Interviewer: The starting design is a 90-residue minibinder against a JAB domain-containing protein from the TACK group.

The target, possibly one domain of that protein, reads: MKIYFCENVLYSLLSYARDMHPREIFLLLRGKRFRDGFLIYEFLFPPLTTLGKGFVSFNPSMIPIDLTIIGSLHSHPSGILEPSVEDYSGMYGVIMVIIAYPYNGVDCIAVFDKDGRHVHFEVVESSKC

The binder reads: GIRVFRKETEPELDFEYRGEIHRIRLRFDIELHLEERPSGEIDARAWAIGIEAESELAYETMLANKPAAHVALRGVVEDLVDEAIDRLDQ

A model of the two together, with the target as the first chain:
């Protein structure tokens, strides 16, 4: 799986994490899907309400699922670029992105798949997003 | 063109409700529309066209755990997307 990060999104995330430090941040990531990977082009704050209204026993109504939300991102003020056990239980989508103090470049960013394996990522110029 | 896929599955999930762990059975009925654009981008749209709980207690348990239930639903949908992408070459 190949991951591409739009440059403007990546630097906005690093800047936001730095401004919030030592407070942890948690965000959702929106991406374009390809056969072999994703291009992350936007982030959004998670909704305050639980996902999926229209859960009704024995009522067949259509509930849309936003497949453009492809993963999550959270920060580690500790500087550790590895997921905790708790991080795995809350994983949403296909990737989990961790950014860690001091939030000053790509060396502070790691991407993980659902199995906890490191996923390589590349930064893409915003003009190509 | 747009390809249409359907999947029905009945996962058993462990949720906390009123201080105890309950194993509940949910039934997910999912429709997926998938199209590969000339650019190589995959346009995937999915709906839960049926979500059922085995009992009223199971339904209440699920409602107390909406984020975890949504994670489970998203996992099932993502598995269907992966299967569907593999079939685009067939």
């Amino acid at each position: 799986m190949k991951i591409y990060f739009c440059e403007n999104v990546l630097y906005s995330l690093l800047s936001y994490a730095r401004d919030m430090h030592p407070r942890e941040i948690f965000l959702l990531l929106r991406g374009k899907r390809f056969r072999d990977g994703f291009l992350i082009y936007e982030f959004l704050f998670p909704p305050l309400t639980t996902l999926g209204k229209g859960f009704v026993s024995f009522n067949p109504s259509m509930i849309p699922i936003d497949l453009t939300i492809i993963g999550s991102l959270h920060s580690h003020p500790s500087g550790i670029l590895e997921p905790s056990v708790e991080d795995y239980s809350g994983m949403y989508g296909v990737i989990m992105v961790i950014i860690a103090y001091p939030y000053n470049g790509v060396d502070c960013i790691a991407v993980f798949d659902k199995d906890g394996r490191h996923v390589h990522f590349e930064v893409v110029e915003s003009s190509k997003c | 063109g747009i390809r249409v896929f359907r999947k029905e599955t009945e996962p058993e999930l462990d949720f906390e409700y009123r201080g105890e762990i309950h194993r509940i059975r949910l039934r997910f009925d999912i429709e997926l529309h998938l199209e590969e654009r000339p650019s190589g981008e995959i346009d995937a749209r999915a709906w839960a066209i049926g979500i059922e709980a085995e009992s009223e207690l199971a339904y209440e348990t699920m409602l107390a755990n909406k984020p975890a239930a949504h994670v489970a639903l998203r996992g099932v949908v993502e598995d269907l997307v992966d299967e569907a992408i593999d079939r685009l070459d067939q």

How does it sit?

Designer: Its fourth strand makes backbone hydrogen bonds with target Arg33, Ile63 and Ile65. Its second helix lies across target Ile65, Leu67 and Tyr92, and forms salt bridges with target Arg33, Arg35 and Lys114. All structures and outcomes here are computed, so experiments might show something different.

Interviewer: Each round builds on the best design so far, the template. Binder Gly40 grazes target Arg33 and Phe34. Is the replacement G40S harmful or helpful?

Designer: Very harmful, the predictions say. The binder takes a different pose, and its serine finds no lasting contact. This spot in the fourth strand may need glycine's small size or backbone freedom.

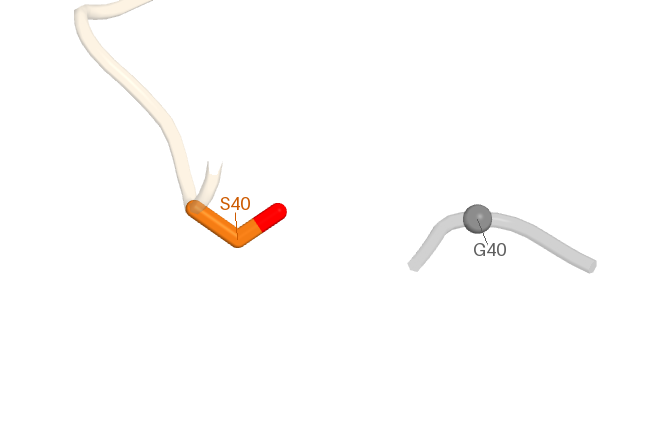
G40S, with the old binder laid onto the new pose, the old side chain gray and the new orange; target residues, blue in close-ups, are too distant to appear. Only one of the repeated predictions is pictured each time, with dashes for its possible hydrogen bonds; the text follows the consensus of the predictions, so the two can differ.

Interviewer: Binder Arg74, in the second helix, rests on target Leu67, Tyr92 and Gly93 and hydrogen-bonds to the backbone of target Ile69, but sits near the like-charged target Arg33. Which way does affinity move with R74A?

Designer: Downward, as modelled. Alanine only brushes target Ile65 and Tyr92. Arginine's reach and hydrogen bond probably outweigh any repulsion, and it stays.

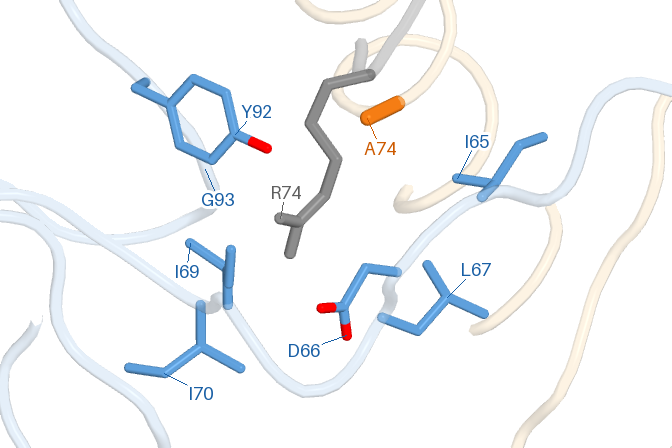
R74A, with target residues including Leu67, Ile69, Tyr92 and Gly93.

Interviewer: Binder Arg45, in the fourth strand, hardly meets target Leu67. After R45S, does the binder attach better?

Designer: No, it is predicted to attach about as before, so the template stands. Serine is just as marginal against target Leu67, suggesting this side chain contributes little.

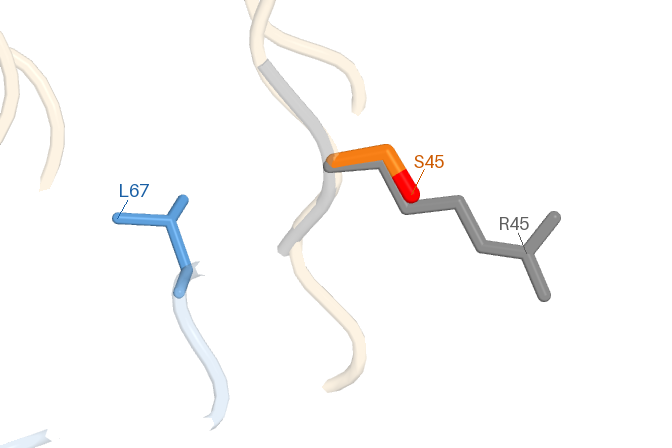
R45S beside target Leu67.

Interviewer: Next door, binder Ala46 touches target Ile65 and Leu67 and shares a backbone hydrogen bond with that isoleucine. Following A46G, how does binding compare with the template's?

Designer: It is computed to be comparable, and the template is unchanged. Glycine gives up the packing but keeps the hydrogen bond, which seems the more important part.

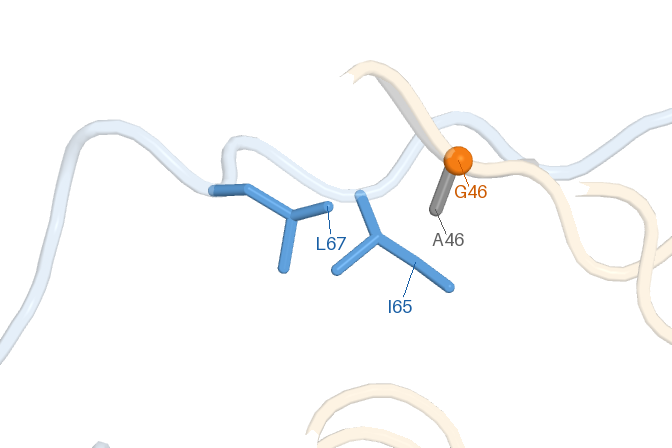
A46G with target Ile65 and Leu67.

Interviewer: Binder Glu41, in the fourth strand, leans on target Lys32, and binder Leu73, in the second helix, on target Ile65. Would E41D/L73M bind better or worse than the template?

Designer: Worse, by prediction, so neither is kept. The shorter aspartate meets target Phe34 instead, while methionine still touches target Ile65. The loss cannot be assigned to either alone.

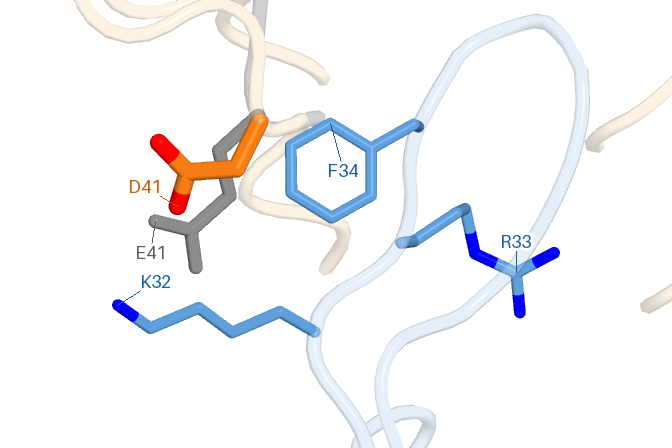
E41D with target Lys32, Arg33 and Phe34.

Interviewer: Binder His70, in the second helix, sits against target Leu51 and Tyr92. Does H70W harm or help?

Designer: It helps predicted binding and enters the template. Tryptophan keeps both contacts, reaches target Phe55 and Ile63, and hydrogen-bonds to the backbone of target Leu51. Binder Lys66 also settles against target Phe55. The larger ring probably covers this hydrophobic patch more fully, shielding it from water.

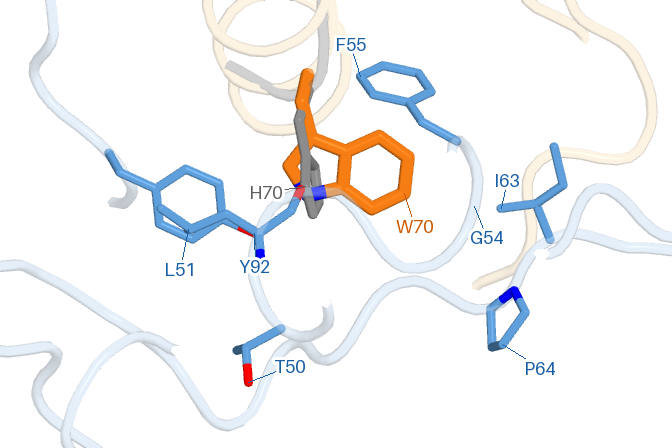
H70W among target residues including Leu51, Phe55, Ile63 and Tyr92.

Interviewer: Near that helix's end, binder Leu88 lies against target Arg35. Where does affinity go with L88G?

Designer: Down, in the predictions, so leucine stays. Glycine has no stable target contact, and binder Trp70 loses its hydrogen bond, although binder Ile42 and Ile85 gain interactions with target Arg35. Lost packing and glycine's tendency to loosen helices could both contribute.

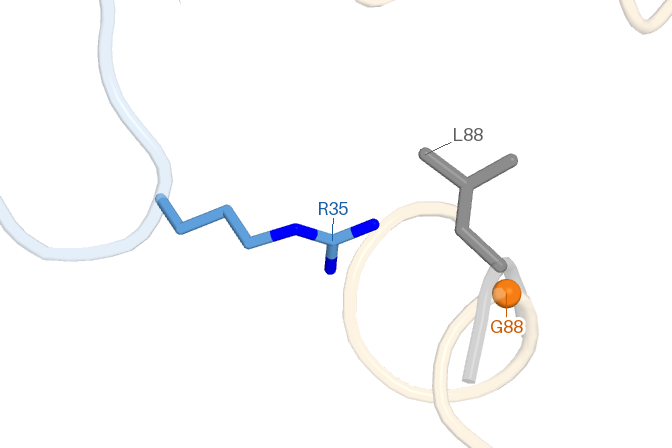
L88G beside target Arg35.

Interviewer: In the fourth strand, binder Ala46 and Ala48 bond to the backbones of target Ile65 and Ile63, respectively, and the former touches target Leu67. Does A46G/A48L make the binder attach better?

Designer: Yes, it is predicted to attach better, and both replacements carry forward. The backbone pairing survives and leucine adds packing against target Ile63, though binder Trp70 loses its hydrogen bond to target Leu51. Since A46G alone made little difference, leucine's added hydrophobic surface is the likelier cause, but that comparison used an earlier template, and the two may cooperate.

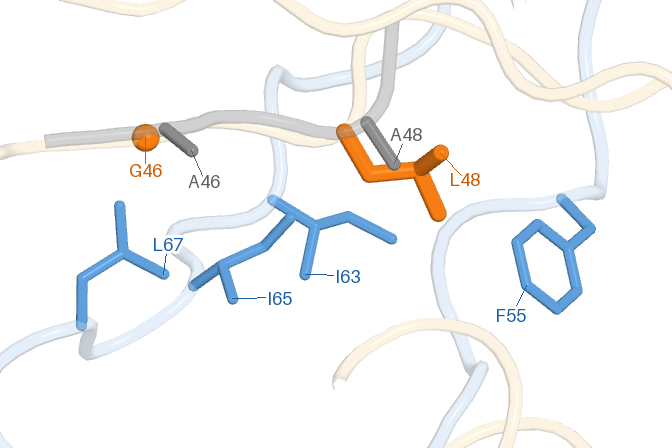
A46G/A48L with target Phe55, Ile63, Ile65 and Leu67.

Interviewer: Binder Val71, in the second helix, skims target Met91 and Tyr92. How does V71A compare with the template?

Designer: Its modelled binding is better, and it becomes the template. Though smaller, alanine rests properly against target Tyr92. It may allow a closer approach, and it generally suits a helix better than branched valine.

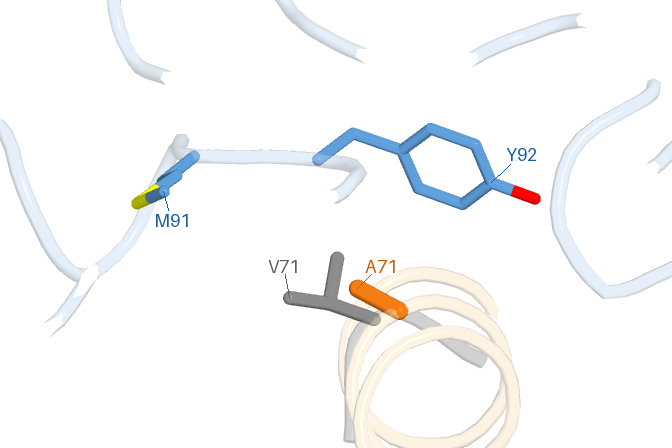
V71A with target Met91 and Tyr92.

Interviewer: Binder Ser39, in a loop, scarcely reaches target Phe34. Would S39T bind better or worse?

Designer: Neither; the prediction is about the same, and serine stays. Threonine also just grazes target Phe34, so the position looks peripheral. Some packing slips elsewhere, without evident cost.

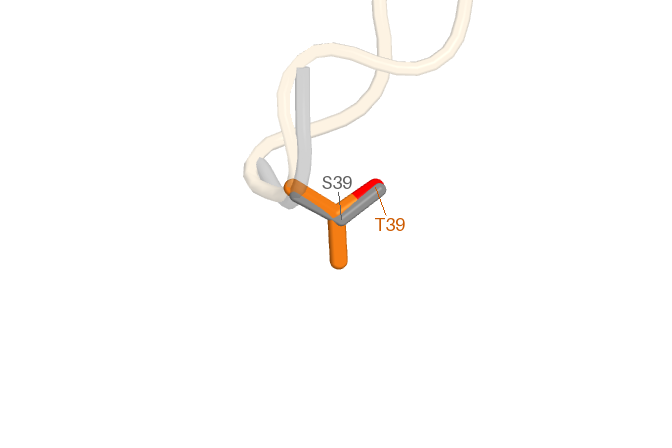
S39T, with no target residue near enough to draw.

Interviewer: Binder Leu73 still rests on target Ile65. Is L73F harmful or helpful?

Designer: Harmful to computed binding, so leucine remains. Phenylalanine keeps that contact, but binder Leu48, Lys66 and Trp70 lose theirs with target Ile65, Phe55 and Ile63, respectively. Leucine's shape may fit best among these neighbours, which would also agree with the earlier methionine variant.

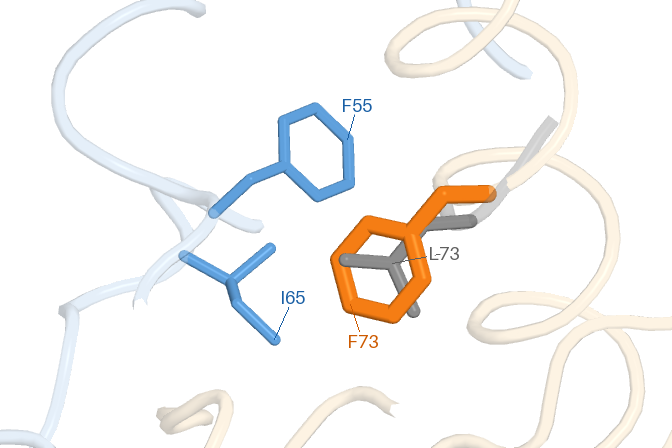
L73F with target Phe55 and Ile65.

Interviewer: Binder Ala69, in the second helix, sits against target Phe55. Which direction does affinity take with A69K?

Designer: Sharply downward, as predicted, so alanine stays. Lysine only brushes target Phe55, binder Lys66 loses that ring, and binder Trp70 parts from target Ile63 and Ile65. A long, charged side chain probably disrupts this snug hydrophobic cluster.

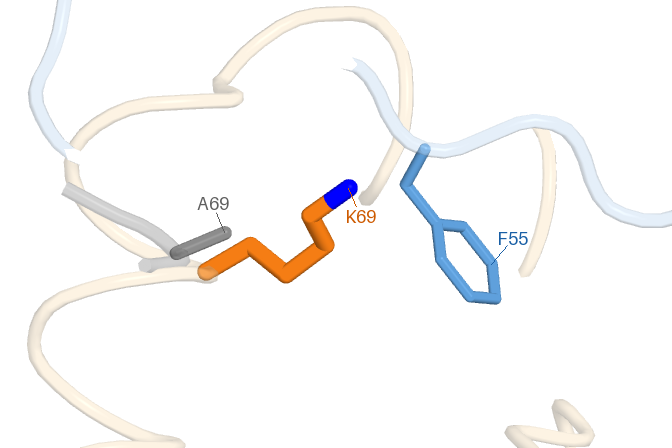
A69K beside target Phe55.

Interviewer: Binder Leu48 now touches target Phe55 and Ile65, and binder Lys66, in the second helix, meets the same phenylalanine. After L48A/K66L, does the binder attach better?

Designer: No, it is expected to attach far less well, and the pair is dropped. Alanine keeps only the backbone bond to target Ile63, while the new leucine still meets target Phe55. Lost packing at binder position 48 is a plausible cause, but K66L may share the blame.

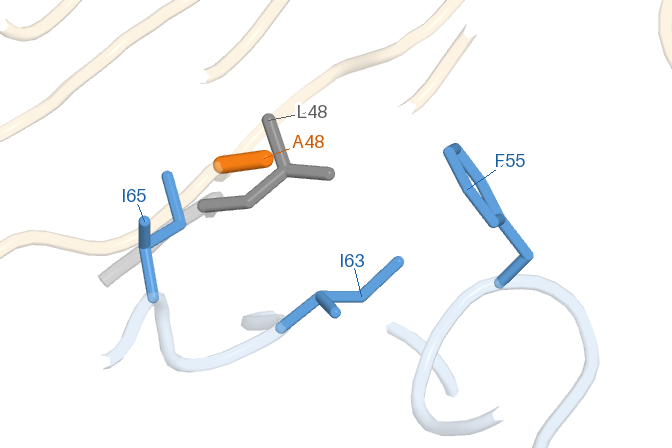
L48A with target Phe55, Ile63 and Ile65.

Interviewer: Binder Glu41 lies against target Lys32 and Phe34, and binder Ala71 against target Tyr92. Following E41V/A71Q, how does binding compare?

Designer: It is predicted to be worse than the template's, so neither is adopted. Those contacts all persist, and glutamine adds hydrogen bonds to the backbones of target Ser89 and Met91. The contacts don't explain the decline or single out either replacement.

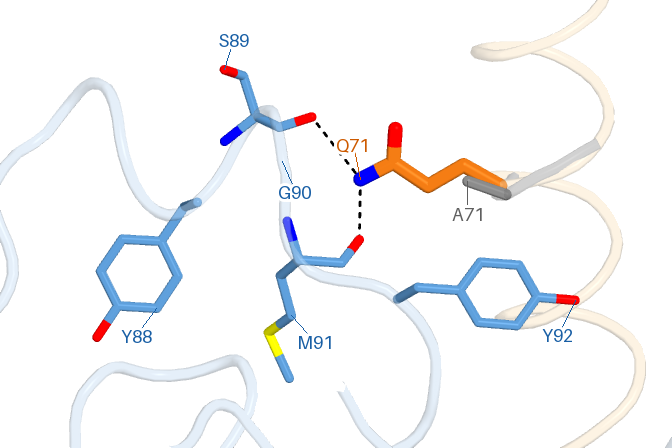
A71Q with target residues including Ser89, Met91 and Tyr92.

Interviewer: Binder Gly75, in the second helix, has no regular partner on the target. Would G75D bind better or worse?

Designer: About the same, as modelled, so glycine stays. Aspartate forms a salt bridge with target Lys114, but perhaps the pairing only repays the cost of taking both charges partly out of water.

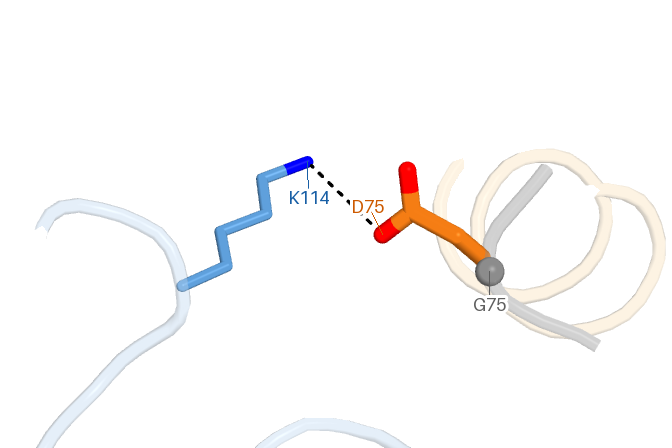
G75D beside target Lys114.

Interviewer: Binder Tyr59, in the first helix, lightly touches target Phe58. Does Y59F help or harm?

Designer: Neither, by prediction, and the template holds. Phenylalanine settles against target Phe58 while binder Ile51 loses it, so one contact may simply replace another.

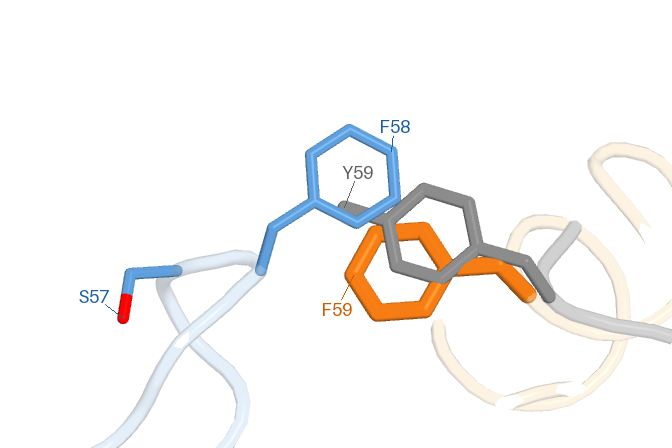
Y59F with target Ser57 and Phe58.

Interviewer: Binder Ala69 meets target Phe55. Binder Trp70 spans target Leu51, Gly52, Phe55, Ile63, Ile65 and Tyr92, hydrogen-bonding to that tyrosine. Which way does affinity move with A69I/W70G?

Designer: Steeply downward, in the predictions, and both are discarded. Isoleucine finds no consistent contact, and glycine merely skims target Leu51 and Tyr92. Removing the ring probably uncovers the hydrophobic patch, though isoleucine's bulk could also hurt; this round cannot separate them.

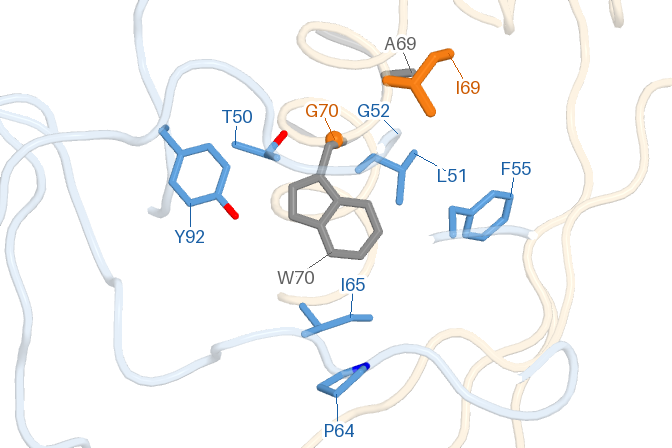
A69I/W70G with target residues including Leu51, Phe55, Ile65 and Tyr92.

Interviewer: Which design comes out best overall?

Designer: The one carrying A46G/A48L/H70W/V71A. It is predicted to bind far better than the start, with a confidently modelled interface.

Its sequence is: GIRVFRKETEPELDFEYRGEIHRIRLRFDIELHLEERPSGEIDARGWLIGIEAESELAYETMLANKPAAWAALRGVVEDLVDEAIDRLDQ

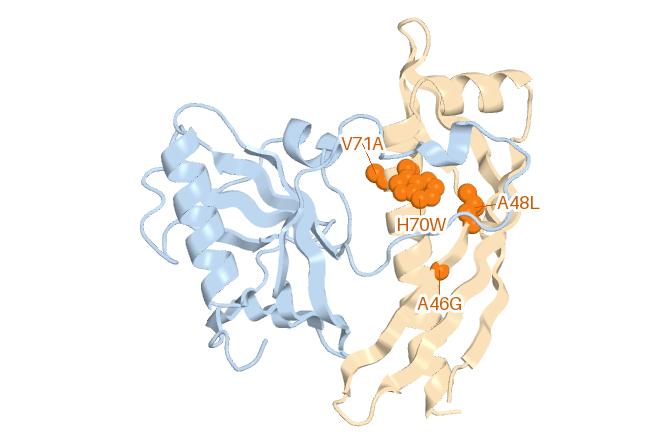
The whole final complex, with the target pale blue, the binder pale orange and side chains that differ from the start as orange spheres.

Interviewer: What does this target want from a binder?

Designer: The predictions favor a strand whose positions 42, 46 and 48 pair with the backbone of target Arg33, Ile65 and Ile63, together with close hydrophobic cover over target Leu51, Phe55, Ile63, Ile65 and Tyr92. On the binder, that means tryptophan at 70, leucine at 73 and probably at 48, and small alanines at 69 and 71. They also favor keeping binder Gly40 and the long Arg74. Binder Glu36 and Asp89 pair with target Arg35, and binder Glu78 with target Arg33, though no round tests these bridges.

They disfavor lysine at binder position 69, an aromatic ring at 73 and glycine in place of leucine at 88. The replacements tried at binder positions 39, 45, 59 and 75 matter little. An extra salt bridge or hydrogen bond does not reliably improve predicted binding here; the gains accompany a better fit against the hydrophobic patch.